Biochemist: A tyrosine followed by two leucines marks the strand at the centre of this site, on a LytR/AlgR family response regulator transcription factor from Flavihumibacter.

The target's sequence is: MKELVFRTAGKWELVLQEEIQYIESCNKLSKVVTVHREYLLSTPLQVLADHLPPDLFIKVHRSFIVSKLHIRGISKGSVLVADKELPISRLGRSELKQKCRMFV

The starting minibinder, 93 residues long, is: QSNELPPPGKPGKGRQIVIFASSITDKEDLEALLEVVEKNKEKTYTIEDGDKAIGYLTYLQVKKIAEYLLSRGIYTLNLSYEETEEILKKVDQ

The predicted pose of the binder on its target:
């Protein structure tokens, strides 16, 4: 498993990829939600996503990338991650079906 | 007058949000921060800037700081402990 390293002024913050639950785009800022803390960064969502394995991190909405390891439920219009219900776009649902084994 | 941080907020049901001060460099960054705090009112916040942190702020304290800075045209969260305390005292009603 690879880690993501955030540089703050004068130190490095290490976040393991398996700890990341989802990433939310908040206008020009990105919020990285992990099992421990949430980090508010100026790094754009897609730049963060480019450093993450595409098989494990699924863009479900223009504003949300979710970790497959932390999905707790999927409905037609939303995905449940870390007790938060996140919206799914039409393209996002197609990507979920492609990357998740779904038994209906 | 001493350099007193505001009392830390109690942890809410959600996780703490860490704001890297270096991420706030212009007006739009502060406006985006305001949107985050309005959507996450139950969370506590820490502003980190290298070796210092101003921690366990409530959403309302972060909101007041950001609004004050916007009104003054100051687009940075690189604030001393004393500066932060002064801002919060000025915006308390």
């Amino acid at each position: 498993m690879k880690e993501l390293v955030f540089r703050t002024a004068g130190k490095w913050e290490l976040v393991l990829q398996e700890e990341i639950q989802y990433i939310e785009s908040c206008n020009k800022l990105s919020k990285v939600v992990t099992v421990h803390r949430e980090y508010l960064l100026s790094t754009p969502l897609q730049v963060l996503a480019d450093h993450l394995p595409p098989d494990l991190f699924i863009k479900v909405h223009r504003s949300f990338i979710v970790s497959k390891l932390h999905i707790r439920g999927i409905s037609k219009g939303s995905v449940l991650v870390a007790d938060k219900e996140l919206p799914i776009s039409r393209l996002g649902r197609s990507e979920l079906k492609q990357k998740c084994r779904m038994f209906v | 007058q001493s350099n007193e941080l505001p009392p830390p907020g109690k942890p809410g049901k959600g996780r703490q949000i860490v704001i890297f001060a270096s991420s706030i460099t212009d007006k739009e960054d502060l406006e985006a921060l305001l949107e985050v705090v309005e959507k996450n009112k139950e969370k506590t916040y820490t502003i980190e800037d290298g070796d210092k942190a101003i921690g366990y702020l409530t959403y309302l304290q972060v909101k007041k700081i950001a609004e004050y800075l916007l009104s003054r045209g100051i687009y940075t969260l690189n604030l001393s402990y004393e500066e932060t305390e002064e801002i919060l005292k000025k915006v308390d009603q």

How do they meet?

Structural biologist: The structures and outcomes here all come from interface predictions rather than measurements. The binder's first strand pairs with the target's backbone at Glu38 and Leu40, either side of that tyrosine, Tyr39. Its first helix lies against target Cys26, Lys28, Leu29 and Leu40. Each variant is made from, and compared with, the best design so far, which we call the reference.

Biochemist: Could F20M give the binder a tighter hold on the target?

Structural biologist: No, the predicted hold stays similar. Phe20, on the binder's first strand, rests against target Thr8, Tyr39 and Leu41. Methionine keeps the first two contacts, loses the third and adds a backbone hydrogen bond with target Leu40. A flexible hydrophobic chain seems an adequate substitute, but the reference keeps its ring.

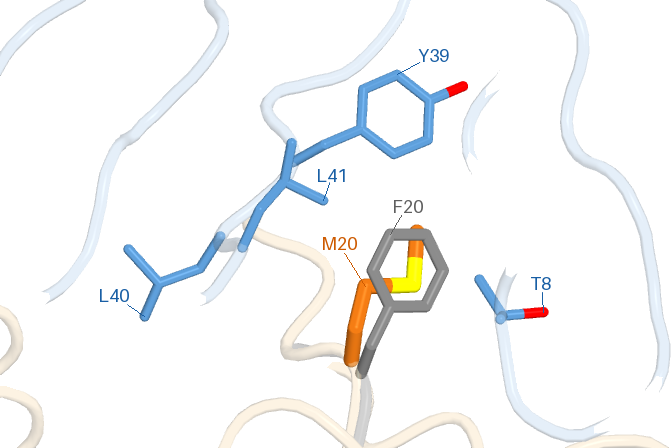
F20M beside target Thr8, Tyr39, Leu40 and Leu41, with the old side chain gray, the new one orange and target residues blue. Only one of the repeated predictions is pictured each time, with dashes for its possible hydrogen bonds; some don't hold up in repeat predictions, and the text doesn't count them.

Biochemist: How does A32H alter the way the binder recognises the target?

Structural biologist: Predicted recognition worsens. Ala32, on the binder's first helix, sits against target Leu29, and with histidine no reliable binding arrangement emerges. The spot may be too tight for a polar ring.

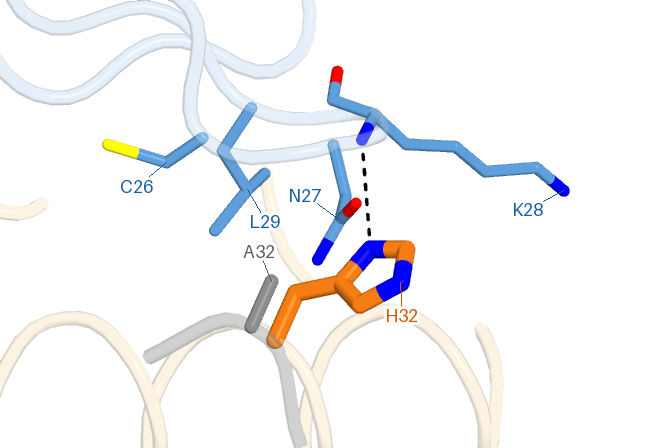
A32H with target Cys26, Asn27, Lys28 and Leu29.

Biochemist: How would binding shift with L33G?

Structural biologist: It is predicted to weaken. Binder Leu33 only grazes target Leu29 and Leu40, yet glycine leaves the binder's placement uncertain. Removing the side chain may loosen the helix and its packing within the binder.

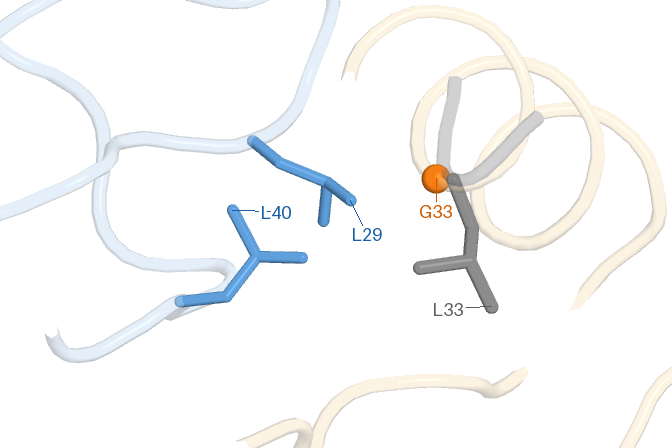
L33G laid onto the reference pose, with target Leu29 and Leu40.

Biochemist: Could L33K tighten the hold?

Structural biologist: No, the modelled hold is looser, and again the complex is poorly defined. Lysine suits a helix but carries a charge, so the two mutations together suggest a need for hydrophobic bulk here.

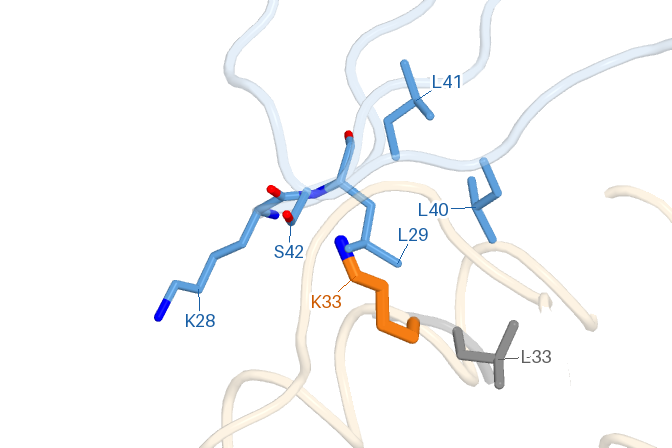
L33K laid onto the reference pose, with target Lys28, Leu29, Leu40, Leu41 and Ser42.

Biochemist: What does I17R do to recognition?

Structural biologist: It worsens in the prediction. Ile17, on the binder's first strand, leans on target Glu38. Arginine could in principle pair with that acid, but no dependable pose appears. Perhaps the branched isoleucine is better at keeping the strand in shape.

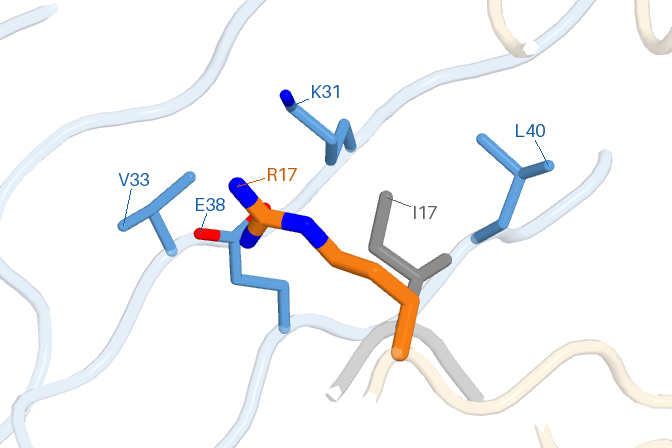
I17R laid onto the reference pose, with target Lys31, Val33, Glu38 and Leu40.

Biochemist: How would binding respond to V36I?

Structural biologist: It is expected to weaken. Val36, on the binder's first helix, nestles against target Cys26 and Leu40. Isoleucine adds just one carbon, yet the docking becomes uncertain, which suggests a snug fit.

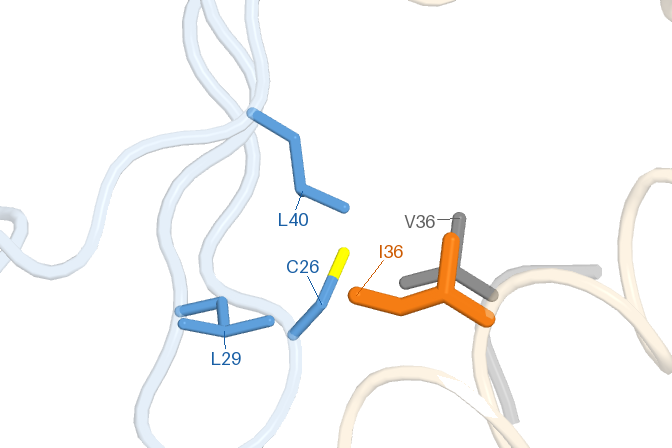
V36I with target Cys26, Leu29 and Leu40.

Biochemist: Could I19D give a firmer grip?

Structural biologist: No, a looser one is predicted. Binder Ile19 hardly reaches target Leu40, but with aspartate the binder cannot be placed reliably. A charged residue poorly suited to strands may disturb the binder's own structure.

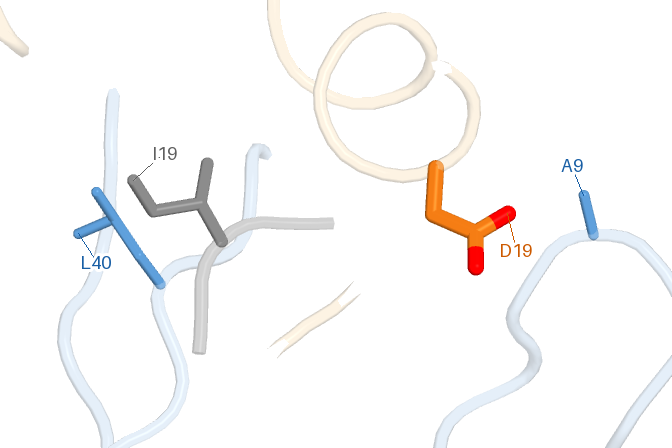
I19D laid onto the reference pose, with target Ala9 and Leu40.

Biochemist: How does N40E alter recognition?

Structural biologist: Predicted recognition improves, and this variant becomes the reference. Asn40, in a binder loop, hydrogen bonds to target Lys31, whereas glutamate forms a salt bridge with it. That charge pairing apparently outweighs both the nearby negative charge of target Glu38 and a lost backbone bond between binder Gly50 and target Ala9.

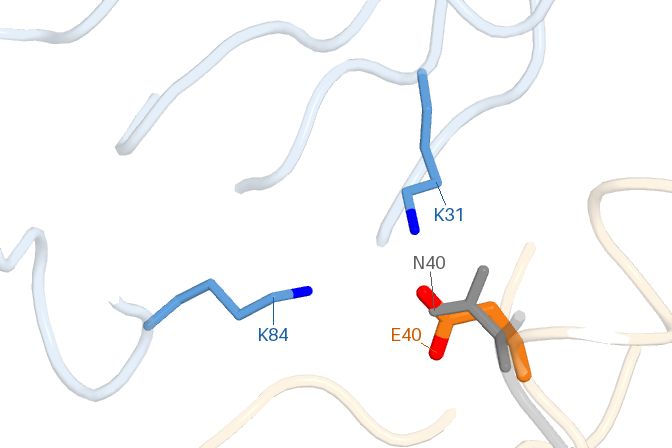
N40E with target Lys31 and Lys84.

Biochemist: How would binding shift if the binder took on D49V?

Structural biologist: It is predicted to strengthen greatly, so the mutation is carried forward. Neither residue, on the binder's second strand, makes a lasting target contact. Elsewhere, binder Leu5, Pro8 and Ile24 gain packing against target Thr8, His36 and Leu29 respectively, while target Arg37 loses its packing with binder Val18 and its salt bridge with binder Glu48. Valine favors strands and may steady the fold, but the contacts give no direct explanation.

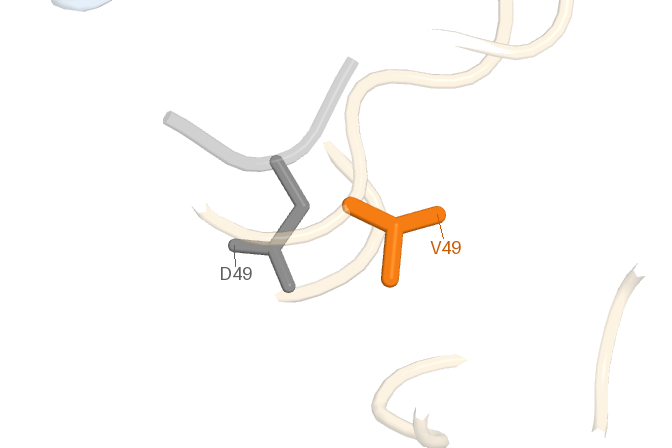
D49V, with no target residue close enough to draw.

Biochemist: Could E40L tighten the hold?

Structural biologist: No, the computed hold is far looser. Binder Glu40 bridges to target Lys31, despite lying near target Glu24 and Glu38. Leucine gives no trustworthy pose, perhaps because it offers that lysine neither glutamate's charge nor asparagine's hydrogen bond.

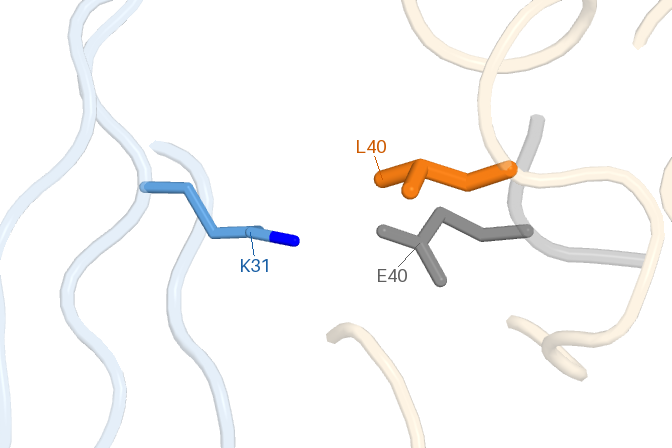
E40L with target Lys31.

Biochemist: How does E35R affect recognition?

Structural biologist: It is about unchanged in the model, so the reference stands. Either residue hydrogen bonds from the binder's first helix to target Asn27, a neutral partner that seems to accept both charges. Binder Phe20 also gains a backbone bond with target Leu40, without evident benefit.

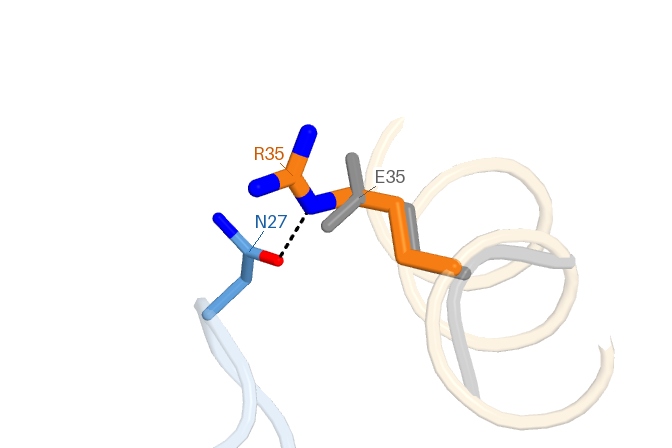
E35R with target Asn27.

Biochemist: Which way would binding move with F20P?

Structural biologist: It is expected to weaken. Binder Phe20 now touches target Phe6, Thr8, Tyr39 and Leu41, and proline retains only Thr8. Among other shifts, binder Leu5 and Pro8 lose their packing against target Thr8 and His36. Unlike methionine, proline has little reach and no backbone NH, so it probably compromises both packing and strand pairing.

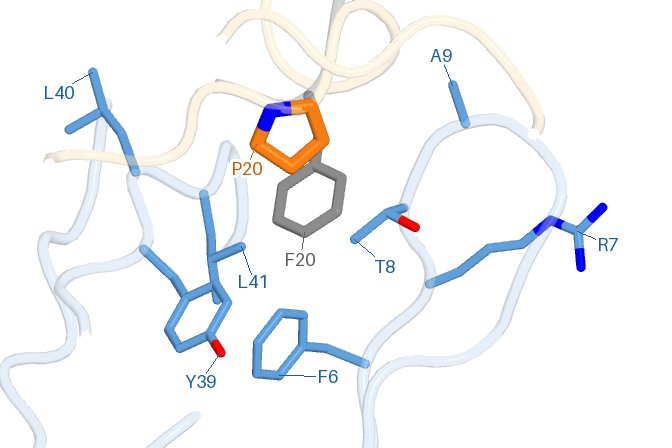
F20P with target Phe6, Arg7, Thr8, Ala9, Tyr39, Leu40 and Leu41.

Biochemist: Could K43E give a tighter hold?

Structural biologist: No, a much looser one is predicted. Lys43, in a binder loop, forms a salt bridge with target Glu38, although target Lys31 is close. Reversing the charge leaves the complex unresolved, plausibly because it crowds another acid beside target Glu38 and binder Glu40.

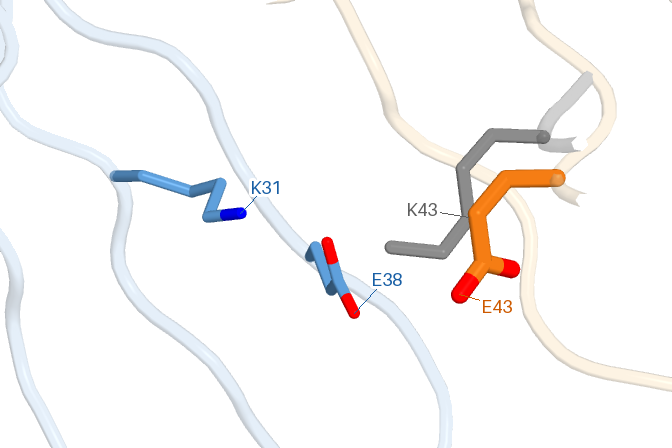
K43E with target Lys31 and Glu38.

Biochemist: What happens to recognition with D29Q?

Structural biologist: It improves in the prediction, making this the reference. Asp29, on the binder's first helix, merely brushes target Lys28 and Leu29, while glutamine settles against both. Its longer, neutral chain probably lies more comfortably beside a leucine. Binder Phe20 also gains the backbone bond with target Leu40, and binder Glu40 a salt bridge with target Lys84.

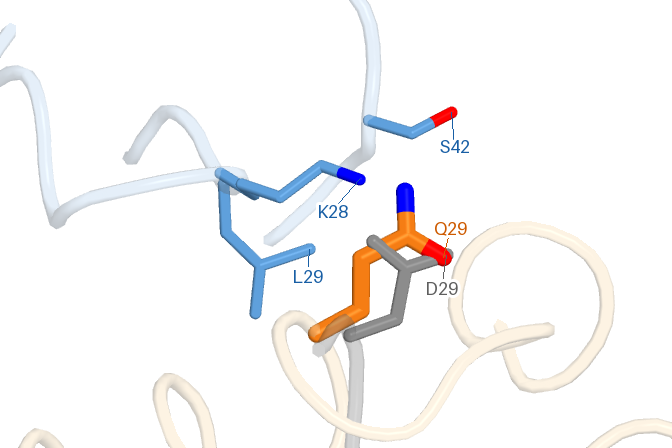
D29Q with target Lys28, Leu29 and Ser42.

Biochemist: How would binding shift with S23F?

Structural biologist: No real shift is predicted, and serine stays. Ser23, in a binder loop, touches target Leu41 and Ser42 and hydrogen bonds to the latter. Phenylalanine instead lies against target Arg7 and Leu41, and binder Phe20 loses its backbone bond. New packing may offset the lost hydrogen bonds.

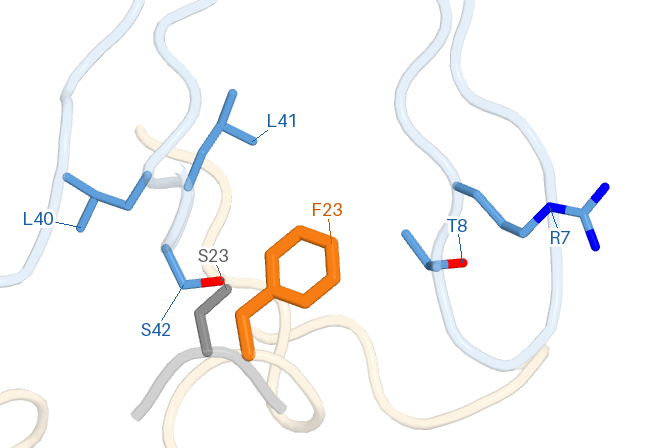
S23F with target Arg7, Thr8, Leu40, Leu41 and Ser42.

Biochemist: Could L5E firm up the grip?

Structural biologist: No, the modelled grip stays similar, leaving the reference in place. Leu5, in a binder loop, rests on target Thr8 and Arg37, whereas glutamate finds no stable partner. Binder Pro6 and Pro8 lose contacts too, but binder Gln16 and Val18 gain packing against target Arg37, which may compensate.

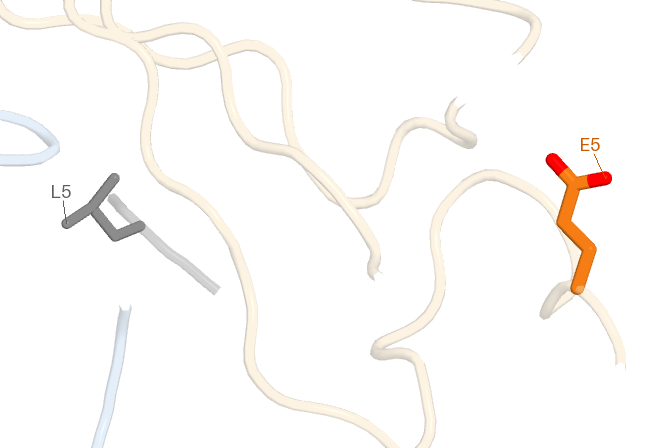
L5E with the old binder laid onto the new pose and no target residue near enough to draw.

Biochemist: How does S23N alter recognition?

Structural biologist: Predicted recognition is much the same, so the mutation is not kept. Asparagine, also small and polar, reproduces serine's contacts with target Leu41 and Ser42. Some contacts lapse elsewhere, including the bridge from binder Glu40 to target Lys84, at no apparent cost.

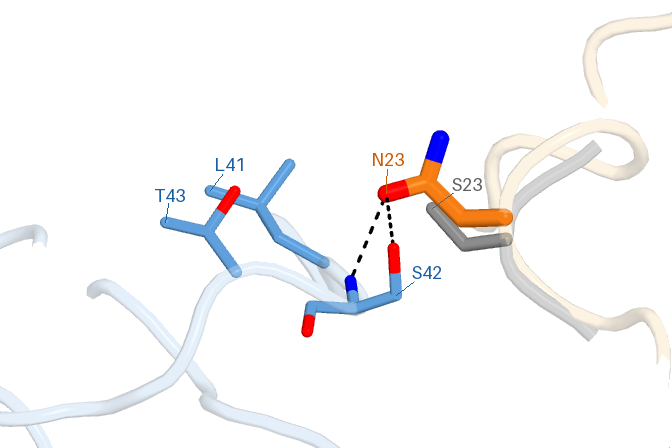
S23N with target Leu41, Ser42 and Thr43.

Biochemist: How would binding respond to I19N?

Structural biologist: It is predicted to weaken sharply. Either residue only skims target Leu40, so local contacts don't explain it. Binder Leu5 loses its packing and binder Arg15 its hydrogen bond to target Thr34, while binder Glu48 gains contacts with target Arg7, Ala9 and Gly10. Together with I19D, this suggests isoleucine supports the binder's fold in a way polar residues cannot.

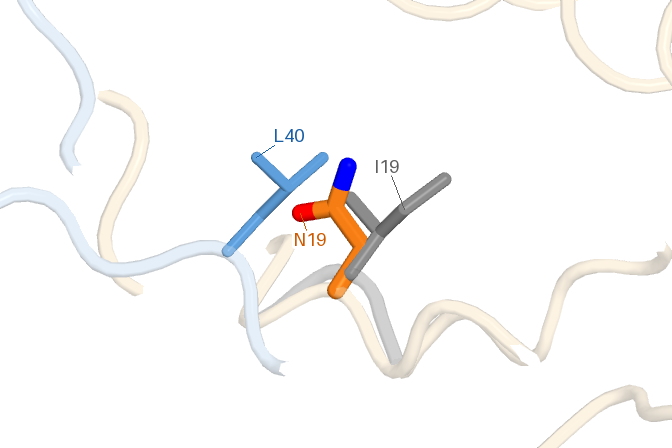
I19N with target Leu40.

Biochemist: Could G50Y give a tighter hold?

Structural biologist: No, the predicted hold stays similar, and glycine remains. This binder loop makes only glancing contact with target Ala9 and Gly10 either way, so the ring seems to find nothing to grip. Binder Arg15 and Phe20 lose packing against target Arg37 and Leu41 respectively.

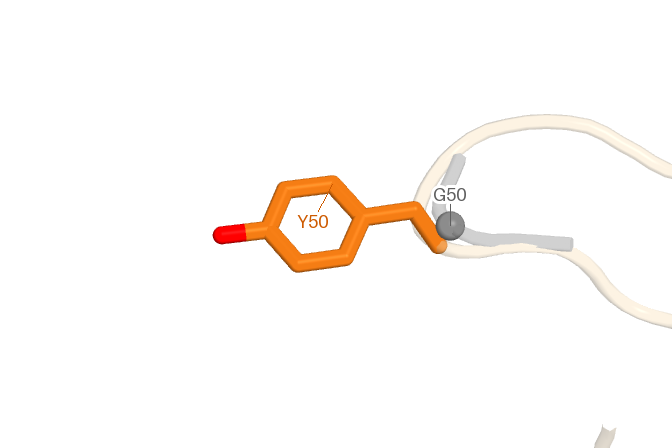
G50Y, with no target residue close enough to draw.

Biochemist: Which design is best overall?

Structural biologist: The one carrying D29Q, N40E and D49V. It is predicted to bind far better than the start, with a confidently modelled interface.

Its sequence is: QSNELPPPGKPGKGRQIVIFASSITDKEQLEALLEVVEKEKEKTYTIEVGDKAIGYLTYLQVKKIAEYLLSRGIYTLNLSYEETEEILKKVDQ

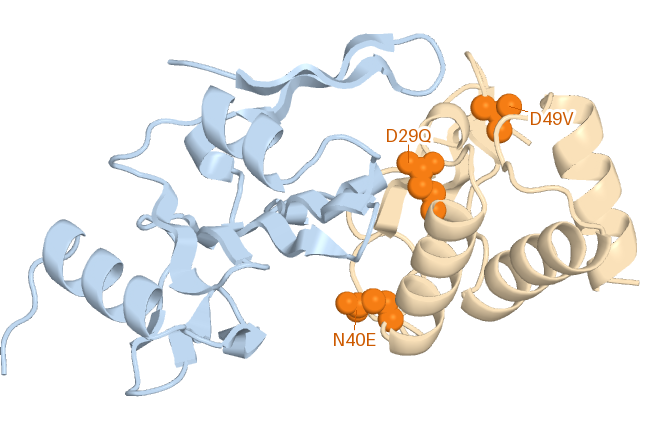
The whole final complex, target pale blue and binder pale orange, with the side chains from D29Q, N40E and D49V as orange spheres.

Biochemist: So what does this target want from a binder?

Structural biologist: The predictions favor a strand that pairs with target Glu38 and Leu40 through binder positions 16, 18 and 20. Position 20 suits a sizeable hydrophobic side chain, phenylalanine or methionine, over target Thr8 and Tyr39. Isoleucines at binder 17 and 19 and valine at 49 are favored too, the last two probably for supporting the fold.

On the binder's helix, they favor compact Ala32 and Val36, hydrophobic Leu33 and neutral Gln29, around target Leu29 and Leu40. Nearby, charges are best matched, with binder Glu40 facing target Lys31 and Lys84, and binder Lys43 facing target Glu38. Binder positions 5, 23, 35 and 50 tolerate the mutations tried.

In the binder, the predictions argue against proline at 20, arginine at 17, polar residues at 19, extra bulk at 32 or 36, glycine or lysine at 33, leucine at 40 and an acid at 43.